Mutating a minibinder against a DUF306 domain-containing protein

The most distinctive residue of this site was an arginine on a target loop, which the starting binder touched with aromatic, polar and charged side chains. The target was a DUF306 domain-containing protein from Gammaproteobacteria, and the binder was an 80-residue minibinder.

Target sequence: MTHKRHYFWLAATIGLLASAYLNAQGEDSSPLENTSWQLVEIKSSSGAVQRPGNPENYLLRFRLNGRAQITADCNEAGATWDHEGNSLRLTELVTTRKLCVAPSLFNFFIMHLQNTRQVELGTERLTLSAENRMAELIFEPYVFTPSF

Starting binder: MKEISKAFLQELLLFMEFYRAAKSPEERKYLKKFFLWFLDTYLRNGGEPEIEFNESLLLDDEEFEKFLEEFEKELERKIQ

Predicted structure:
């Protein structure tokens, strides 16, 4: 995308393009953007439940430009996120593949993230549902509070 | 390597817990997708399975469960 040349053109046509531009940005905007989440539970469709011992080891951060930053125990991952209505997909997921110190939810976290199809954003809670609701990942907001 | 076997055994036990709790063929099929990922992670970290795995085992729930139980026993021996 050759933004520098387009910026001059866009600025010159503010009256008409401002309305179209705002509508396009509104449709591409997501309440997930710039939010950060820590995993509190993995639940299967059959009711099996696993909880991380340390939710801070399982982070999902929705960055600008459709980029997801993922912490998965001793591993790190990146992906592209696409959110529309109640639909969410994480694509192009790339992750390190170390065996973490047991017990670890790394493999389940990554595999369920890759299979995510639906999202529910509630008050203080984010729920990701896998294909055919085979599993749910349940998150709460991640708040970084550095200690110095 | 005992540490690799110990770490993967815990991952396998967690997988088996979810697999045994599954109530439908669709859920078991979904979980079987994870097994290839788990096995690949094991191999990438220097795991050397003695038990033979064939992808056709994923098509038979009874044979797949027998395989998981034998794999668990193999890993337990390697930790000793």

Binder helix 1 lay against target Gln50, Ala102, Asn107 and Phe108, while helix 2 ran from target Met134 past His112 to that arginine, Arg97. All structures and outcomes here were computed, and none was confirmed by experiment. Each mutant was made from and compared with the parent, meaning the best binder up to that point.

1. L14Q, F18L and L36Q came first. Binder Leu14 and Phe18 had both rested against target Gln50 and Phe108, with Phe18 also reaching Ser44 and Ala48, while Leu36 had no lasting contact. Computed binding went up, and this mutant became the parent. Gln14 kept the Phe108 contact and hydrogen bonded to target Gln50 and the Ser104 backbone, and Leu18 still covered Gln50 and Phe108. An amide probably suited the polar groups around that aromatic ring, though no mutation was tested alone.

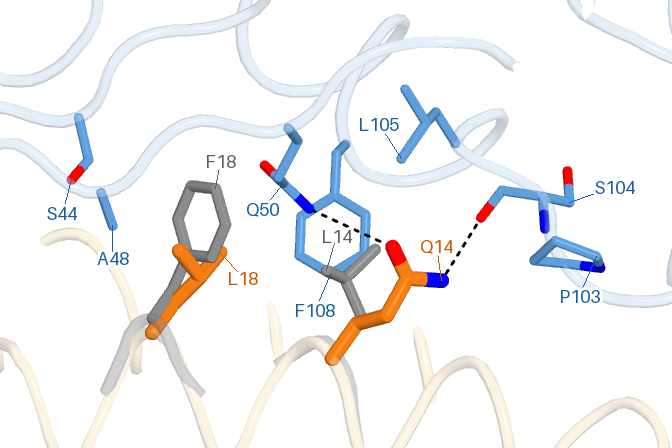
Binder F18L and L14Q near target Gln50, Ser104 and Phe108, with old side chains gray, new ones orange and target residues blue. In every panel, a dashed line is a polar contact in that particular model; the text follows the consensus of the predictions, so the two can differ.

2. E27D, Y30E and K33R changed helix 2. Binder Glu27 had hydrogen bonded to target Ser45 and the Ser46 backbone, and Lys33 to Asn115. Binder Tyr30 had bonded to target His112 while lying against Asn115, Ala130 and Met134. Predicted affinity fell sharply. Both new acids bonded to target Asn132 instead, and Arg33 found no steady partner. Losing the ring and the glutamate's reach may have loosened this end of the helix.

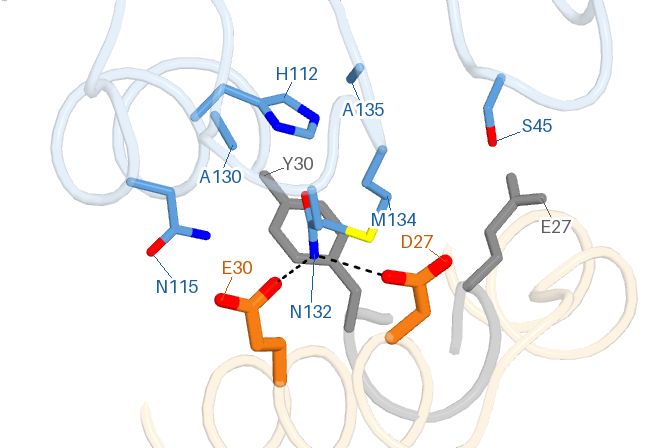
Binder Y30E and E27D with target Ser45, His112, Asn132 and Met134.

3. Q14F and L18V altered the binder pair on target Gln50 and Phe108, while N45H replaced an asparagine bonded to the backbone of target Arg97 and Leu99. The set was predicted to destabilize the complex. Phe14 lacked the glutamine's hydrogen bonds, Val18 hardly reached its partners, and His45 kept only the Arg97 bond. Several modest losses probably added up.

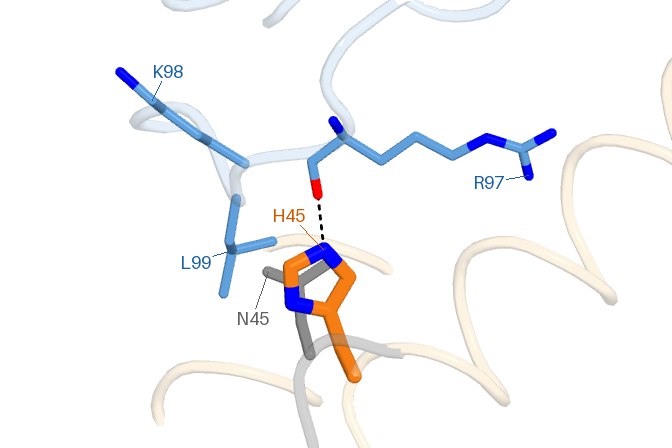
Binder N45H beside target Arg97, Lys98 and Leu99.

4. I4L and N45R involved binder Ile4, which had grazed target Leu99, and Asn45, which had held the backbone of the same loop. Computed binding went down steeply. Leu4 remained marginal, and Arg45 lost the backbone bonds. A long, positive side chain plausibly fitted poorly beside target Arg97 and Lys98.

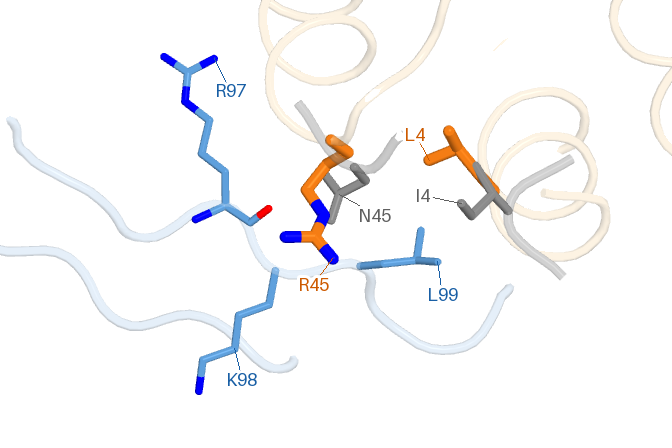
Binder N45R and I4L at target Arg97, Lys98 and Leu99.

5. L18D, E26N and W37N spanned both helices. Binder Leu18 had covered target Gln50 and Phe108, and Glu26 had brushed Met134. Binder Trp37 had lain across target Thr95, Arg97, Asn107, Ile110 and Met111. The combination was expected to reduce affinity greatly. Asp18 turned to target Ser44 and Ser46, Asn26 had no steady contact, and Asn37 only skimmed Met111. Stripping nonpolar surface from both helices was a likely cause.

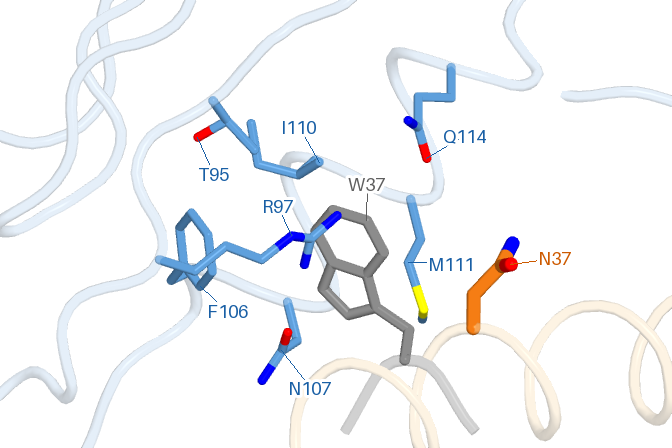
Binder W37N among target Thr95, Arg97, Asn107, Ile110 and Met111.

6. F34G removed a binder ring that had rested on target Met111 and His112, and L57S changed a loop residue with no steady target contact. Predicted affinity rose, and both mutations were carried into the new parent. Gly34 scarcely met Met111, but binder Phe38 now lay against it in place of Trp37. Removing bulk may have let helix 2 settle differently, although the contacts did not clearly explain the gain and L57S could have contributed.

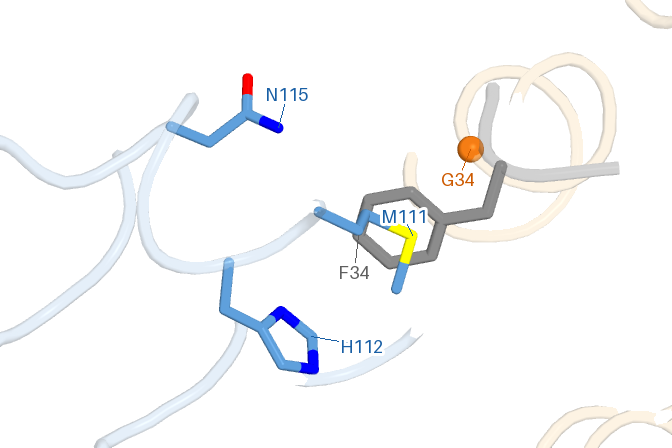
Binder F34G facing target Met111, His112 and Asn115.

7. W37P, D40Q and P49S came together. Binder Trp37 had spread from target Thr95 to Gln114 and bonded to Asn107, Asp40 had formed a salt bridge with Arg97, and Pro49 had no regular partner. Computed binding was essentially unchanged, and the parent stayed. Pro37 touched target Ile110 and Met111 and made a backbone hydrogen bond to Arg97, against which Gln40 also rested. New helix 1 contacts with target Val101, Ala102 and Leu105 may have offset the losses.

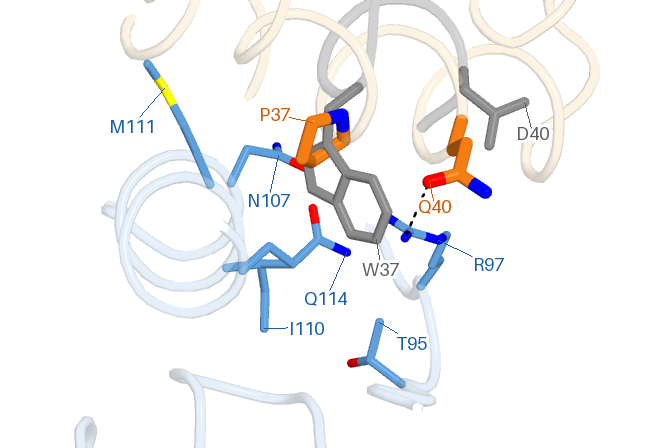
Binder W37P and D40Q with target Arg97, Asn107, Ile110 and Met111.

8. F8V, E11Q and W37L replaced binder Phe8, which had touched target Leu99, and Glu11 and Trp37, both hydrogen bonded to target Asn107. They were predicted to destabilize the complex severely. The mutant could not be placed reliably on the target, so blaming the disturbance around Asn107 would be only a guess.

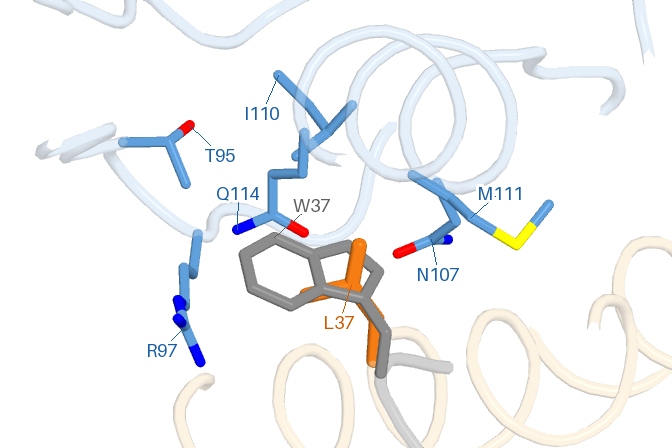
Binder W37L near target Arg97, Asn107 and Ile110.

9. I4L and N45R returned with E55T. In this parent, binder Ile4 had leaned on target Leu99, Asn45 had bonded to that loop's backbone, and Glu55 had no stable contact. Predicted affinity fell a long way. Leu4 lost its contact, Arg45 barely reached Leu99, and Thr55 gained nothing. The repeat pointed to the shared pair without separating its members.

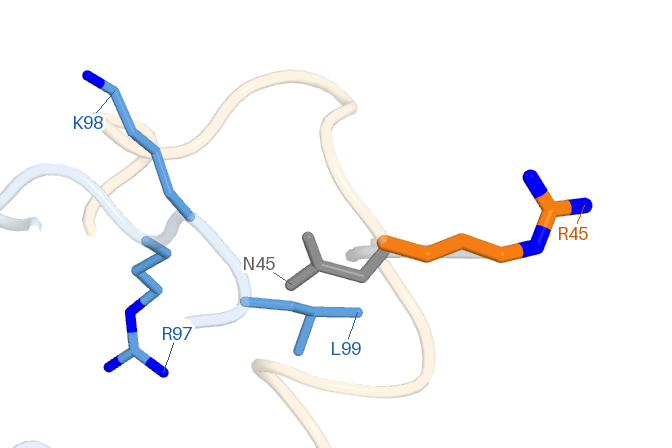
Binder N45R alongside target Arg97, Lys98 and Leu99.

10. E27R and D40N exchanged two binder acids. Glu27 had engaged target Ser45, Ser46 and Met134, and Asp40 had paired with target Arg97. Computed binding went down heavily, and no trustworthy bound arrangement emerged. One possible reason is that an arginine side chain cannot accept hydrogen bonds from the serine loop as glutamate can.

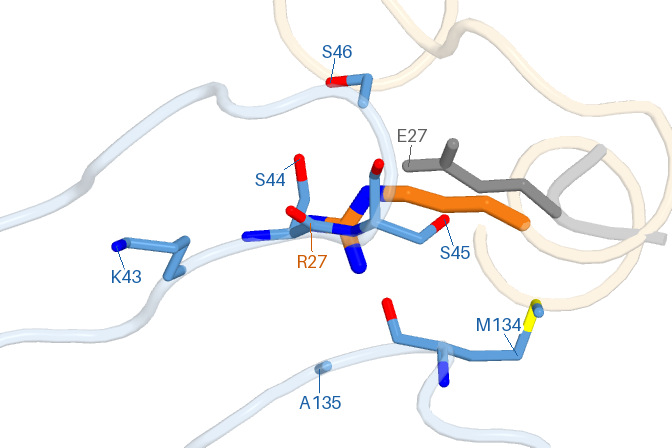
Binder E27R, laid onto the parent's pose, near target Ser45, Ser46 and Met134.

11. W37P was paired with T41E. Binder Trp37 and Thr41 had each touched and hydrogen bonded to target Asn107. This mutant was expected to reduce affinity markedly. Glu41 kept an Asn107 bond and gained a salt bridge to Arg97, but Pro37 only grazed target Gln114, and binder Asn45 lost its bond to the Arg97 backbone. Since proline had been tolerated in mutant 7, its effect probably depended on the accompanying mutations, or Glu41 itself was costly.

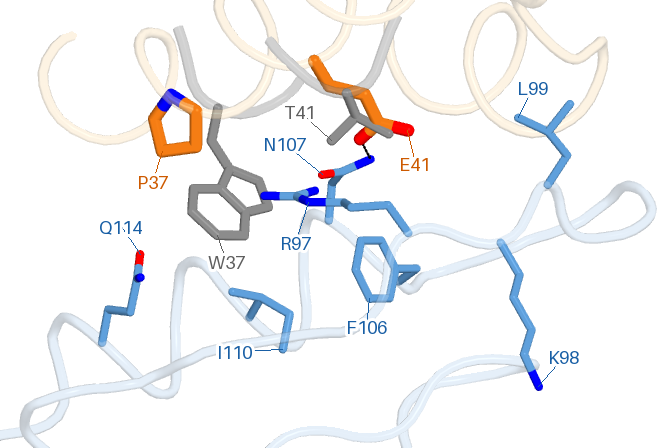
Binder W37P and T41E with target Arg97, Asn107 and Gln114.

12. F15Q and D40Q changed a binder ring lying on target Phe108 and the acid paired with target Arg97. A large fall in predicted affinity followed. Gln15 still met Phe108, but Gln40 hardly touched Arg97, binder Glu11 lost its Asn107 bond, and Gln14 slipped off Phe108. With D40Q tolerated in mutant 7, the lost aromatic packing was the likelier cause.

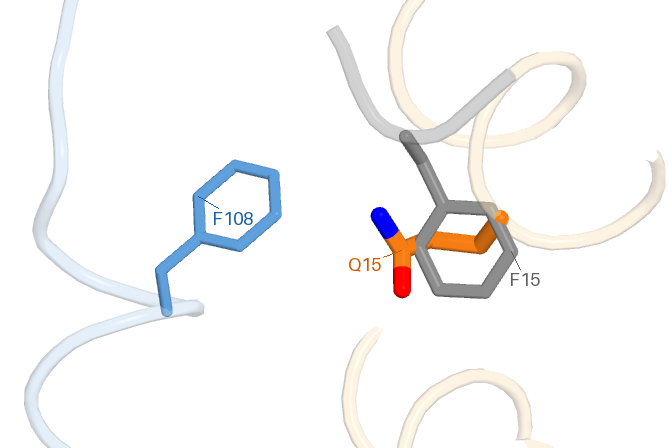
Binder F15Q against target Phe108.

13. F8M and D40A replaced binder Phe8, on target Leu99, and Asp40, the salt bridge partner of target Arg97. The pair was predicted to destabilize the complex strongly. Met8 barely reached Leu99, Ala40 had no steady contact, and binder Trp37 came away from Arg97 and Gln114. A looser hold along that target loop may have been responsible.

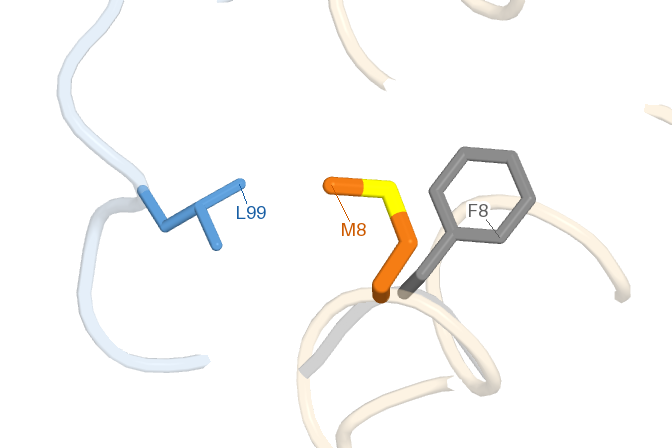
Binder F8M beside target Leu99.

14. E11V and L18R both lay in binder helix 1, where Glu11 had bonded to target Asn107 and Leu18 had covered target Gln50 and Phe108. Computed binding went far down. Arg18 kept those contacts and added target Ala48, but Val11 could not make the hydrogen bond, and binder Trp37 lost its own bond to Asn107. Leaving that amide short of partners probably hurt, as might a charge beside Phe108.

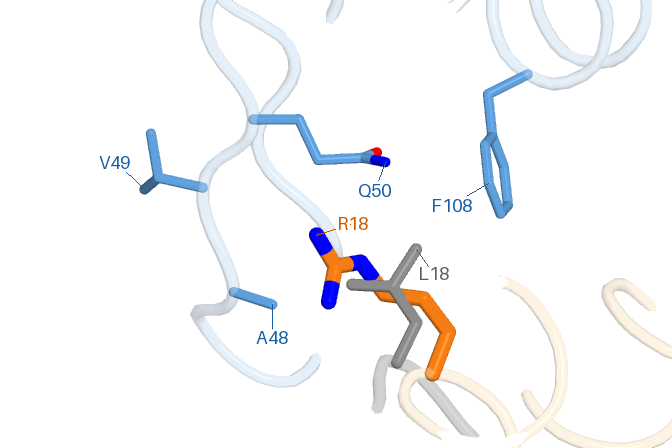
Binder L18R with target Ala48, Gln50 and Phe108.

15. K23M and R44D removed two positive charges from the binder. Lys23 had brushed target Ser46, and Arg44 had lain against target Arg97 despite their like charges. Predicted affinity fell drastically. No dependable pose was found, so contacts could not explain why an apparently complementary charge fared this way.

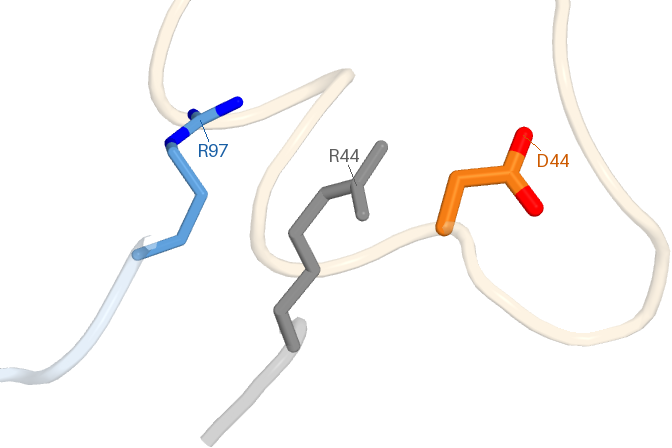
Binder R44D, superimposed on the parent's pose, next to target Arg97.

16. A7W enlarged a binder residue touching target Leu99, while Y30S shortened the tyrosine set against target His112, Asn115, Ala130 and Met134. Together they were expected to reduce affinity substantially. Trp7 still touched only Leu99, and Ser30 lost the His112 bond and most of the packing. As in mutant 2, this patch appeared to need the ring's size and reach.

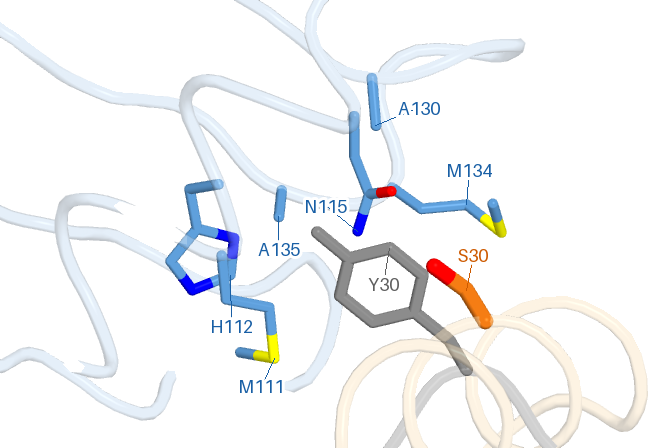
Binder Y30S among target His112, Asn115, Ala130 and Met134.

17. Q10V, D40S and R44L changed binder Gln10, which had rested on target Ala102, and both charged neighbours of target Arg97. Computed binding went down by a wide margin. Yet Val10 added target Pro103, Ser40 hydrogen bonded to Arg97, and Leu44 lay against it. The salt bridge and binder Phe38's contact with Met111 disappeared, but these losses only partly explained so large a drop.

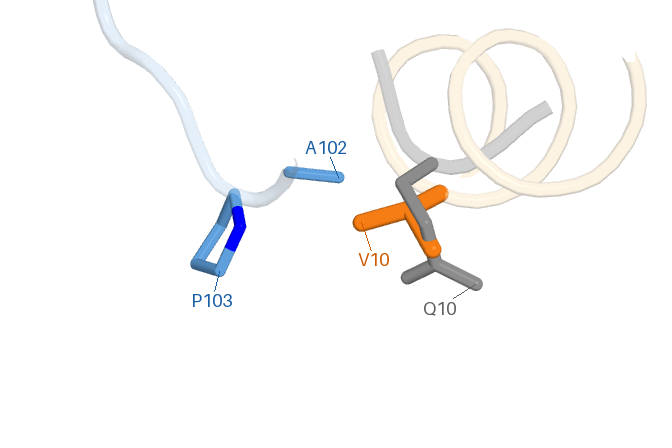
Binder Q10V at target Ala102 and Pro103.

18. F8I and L18Q altered the binder's contacts with target Leu99 and with target Gln50 and Phe108, respectively. Predicted affinity fell. Ile8 kept its contact, while Gln18 bonded to Gln50 and touched target Ala48 but left Phe108. Binder Trp37 also lost Asn107. The new hydrogen bond apparently did not repay the lost nonpolar cover.

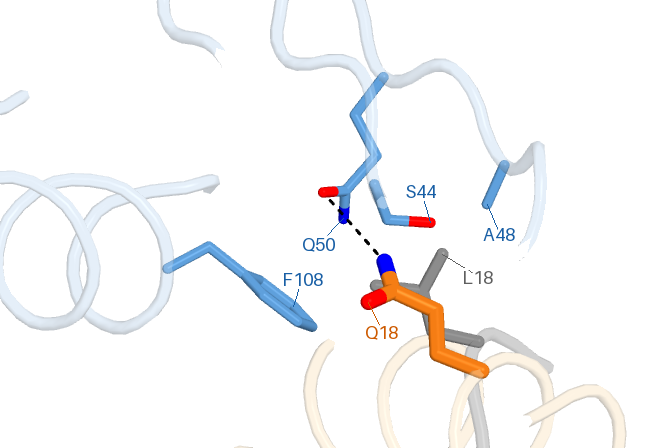
Binder L18Q near target Ala48, Gln50 and Phe108.

19. F8A, R44K and N45L all faced one target loop, where binder Phe8 had touched Leu99, Arg44 had flanked Arg97, and Asn45 had bonded to the backbone. Computed binding stayed about level, and the parent was kept. Ala8 lost contact, Lys44 behaved much like arginine, and Leu45 lay on target Lys98 and Leu99 without hydrogen bonds. Neither the Phe8 ring nor those bonds seemed indispensable, perhaps because leucine's packing compensated.

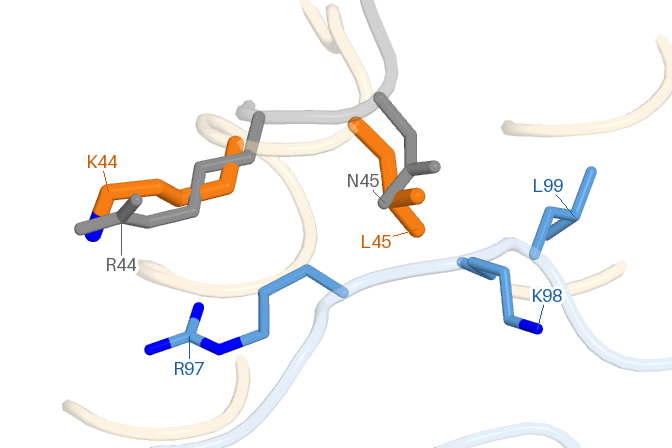
Binder N45L and R44K with target Arg97, Lys98 and Leu99.

The best design overall was mutant 6, which carried L14Q, F18L, F34G, L36Q and L57S. Its predicted affinity was far above that of the starting binder, and its interface was modelled with confidence.

Final binder: MKEISKAFLQELLQFMELYRAAKSPEERKYLKKGFQWFLDTYLRNGGEPEIEFNESSLLDDEEFEKFLEEFEKELERKIQ

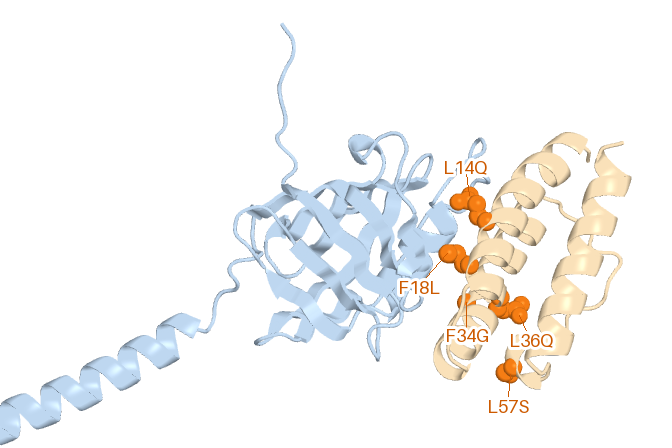
The whole final complex, with the target pale blue, the binder pale orange and side chains that differ from the start as orange spheres.

On binder helix 1, the predictions favored Gln14, Phe15 and Leu18 around target Phe108, with Glu11 accepting a hydrogen bond from target Asn107. On helix 2, they favored a long acid at 27 for the target's serine loop, tyrosine at 30 for target His112 and Met134, and glycine at 34 alongside Phe38 on target Met111. Binder Trp37, Asp40, Thr41, Arg44 and Asn45 held target Asn107 and the Arg97 loop. That region allowed some exchange, since Pro37 with Gln40, and Lys44 with Leu45, each appeared in a mutant with little computed change.

Because every mutant combined mutations, the cautions remain inferences. The predictions disfavored polar, charged or shorter side chains at binder position 18, loss of the rings at 15 and 30, replacement of Glu11 or Glu27, loss of the positive side chain at 44, and arginine at 45. They also gave no reward to either mutant that put another acid beside target Arg97.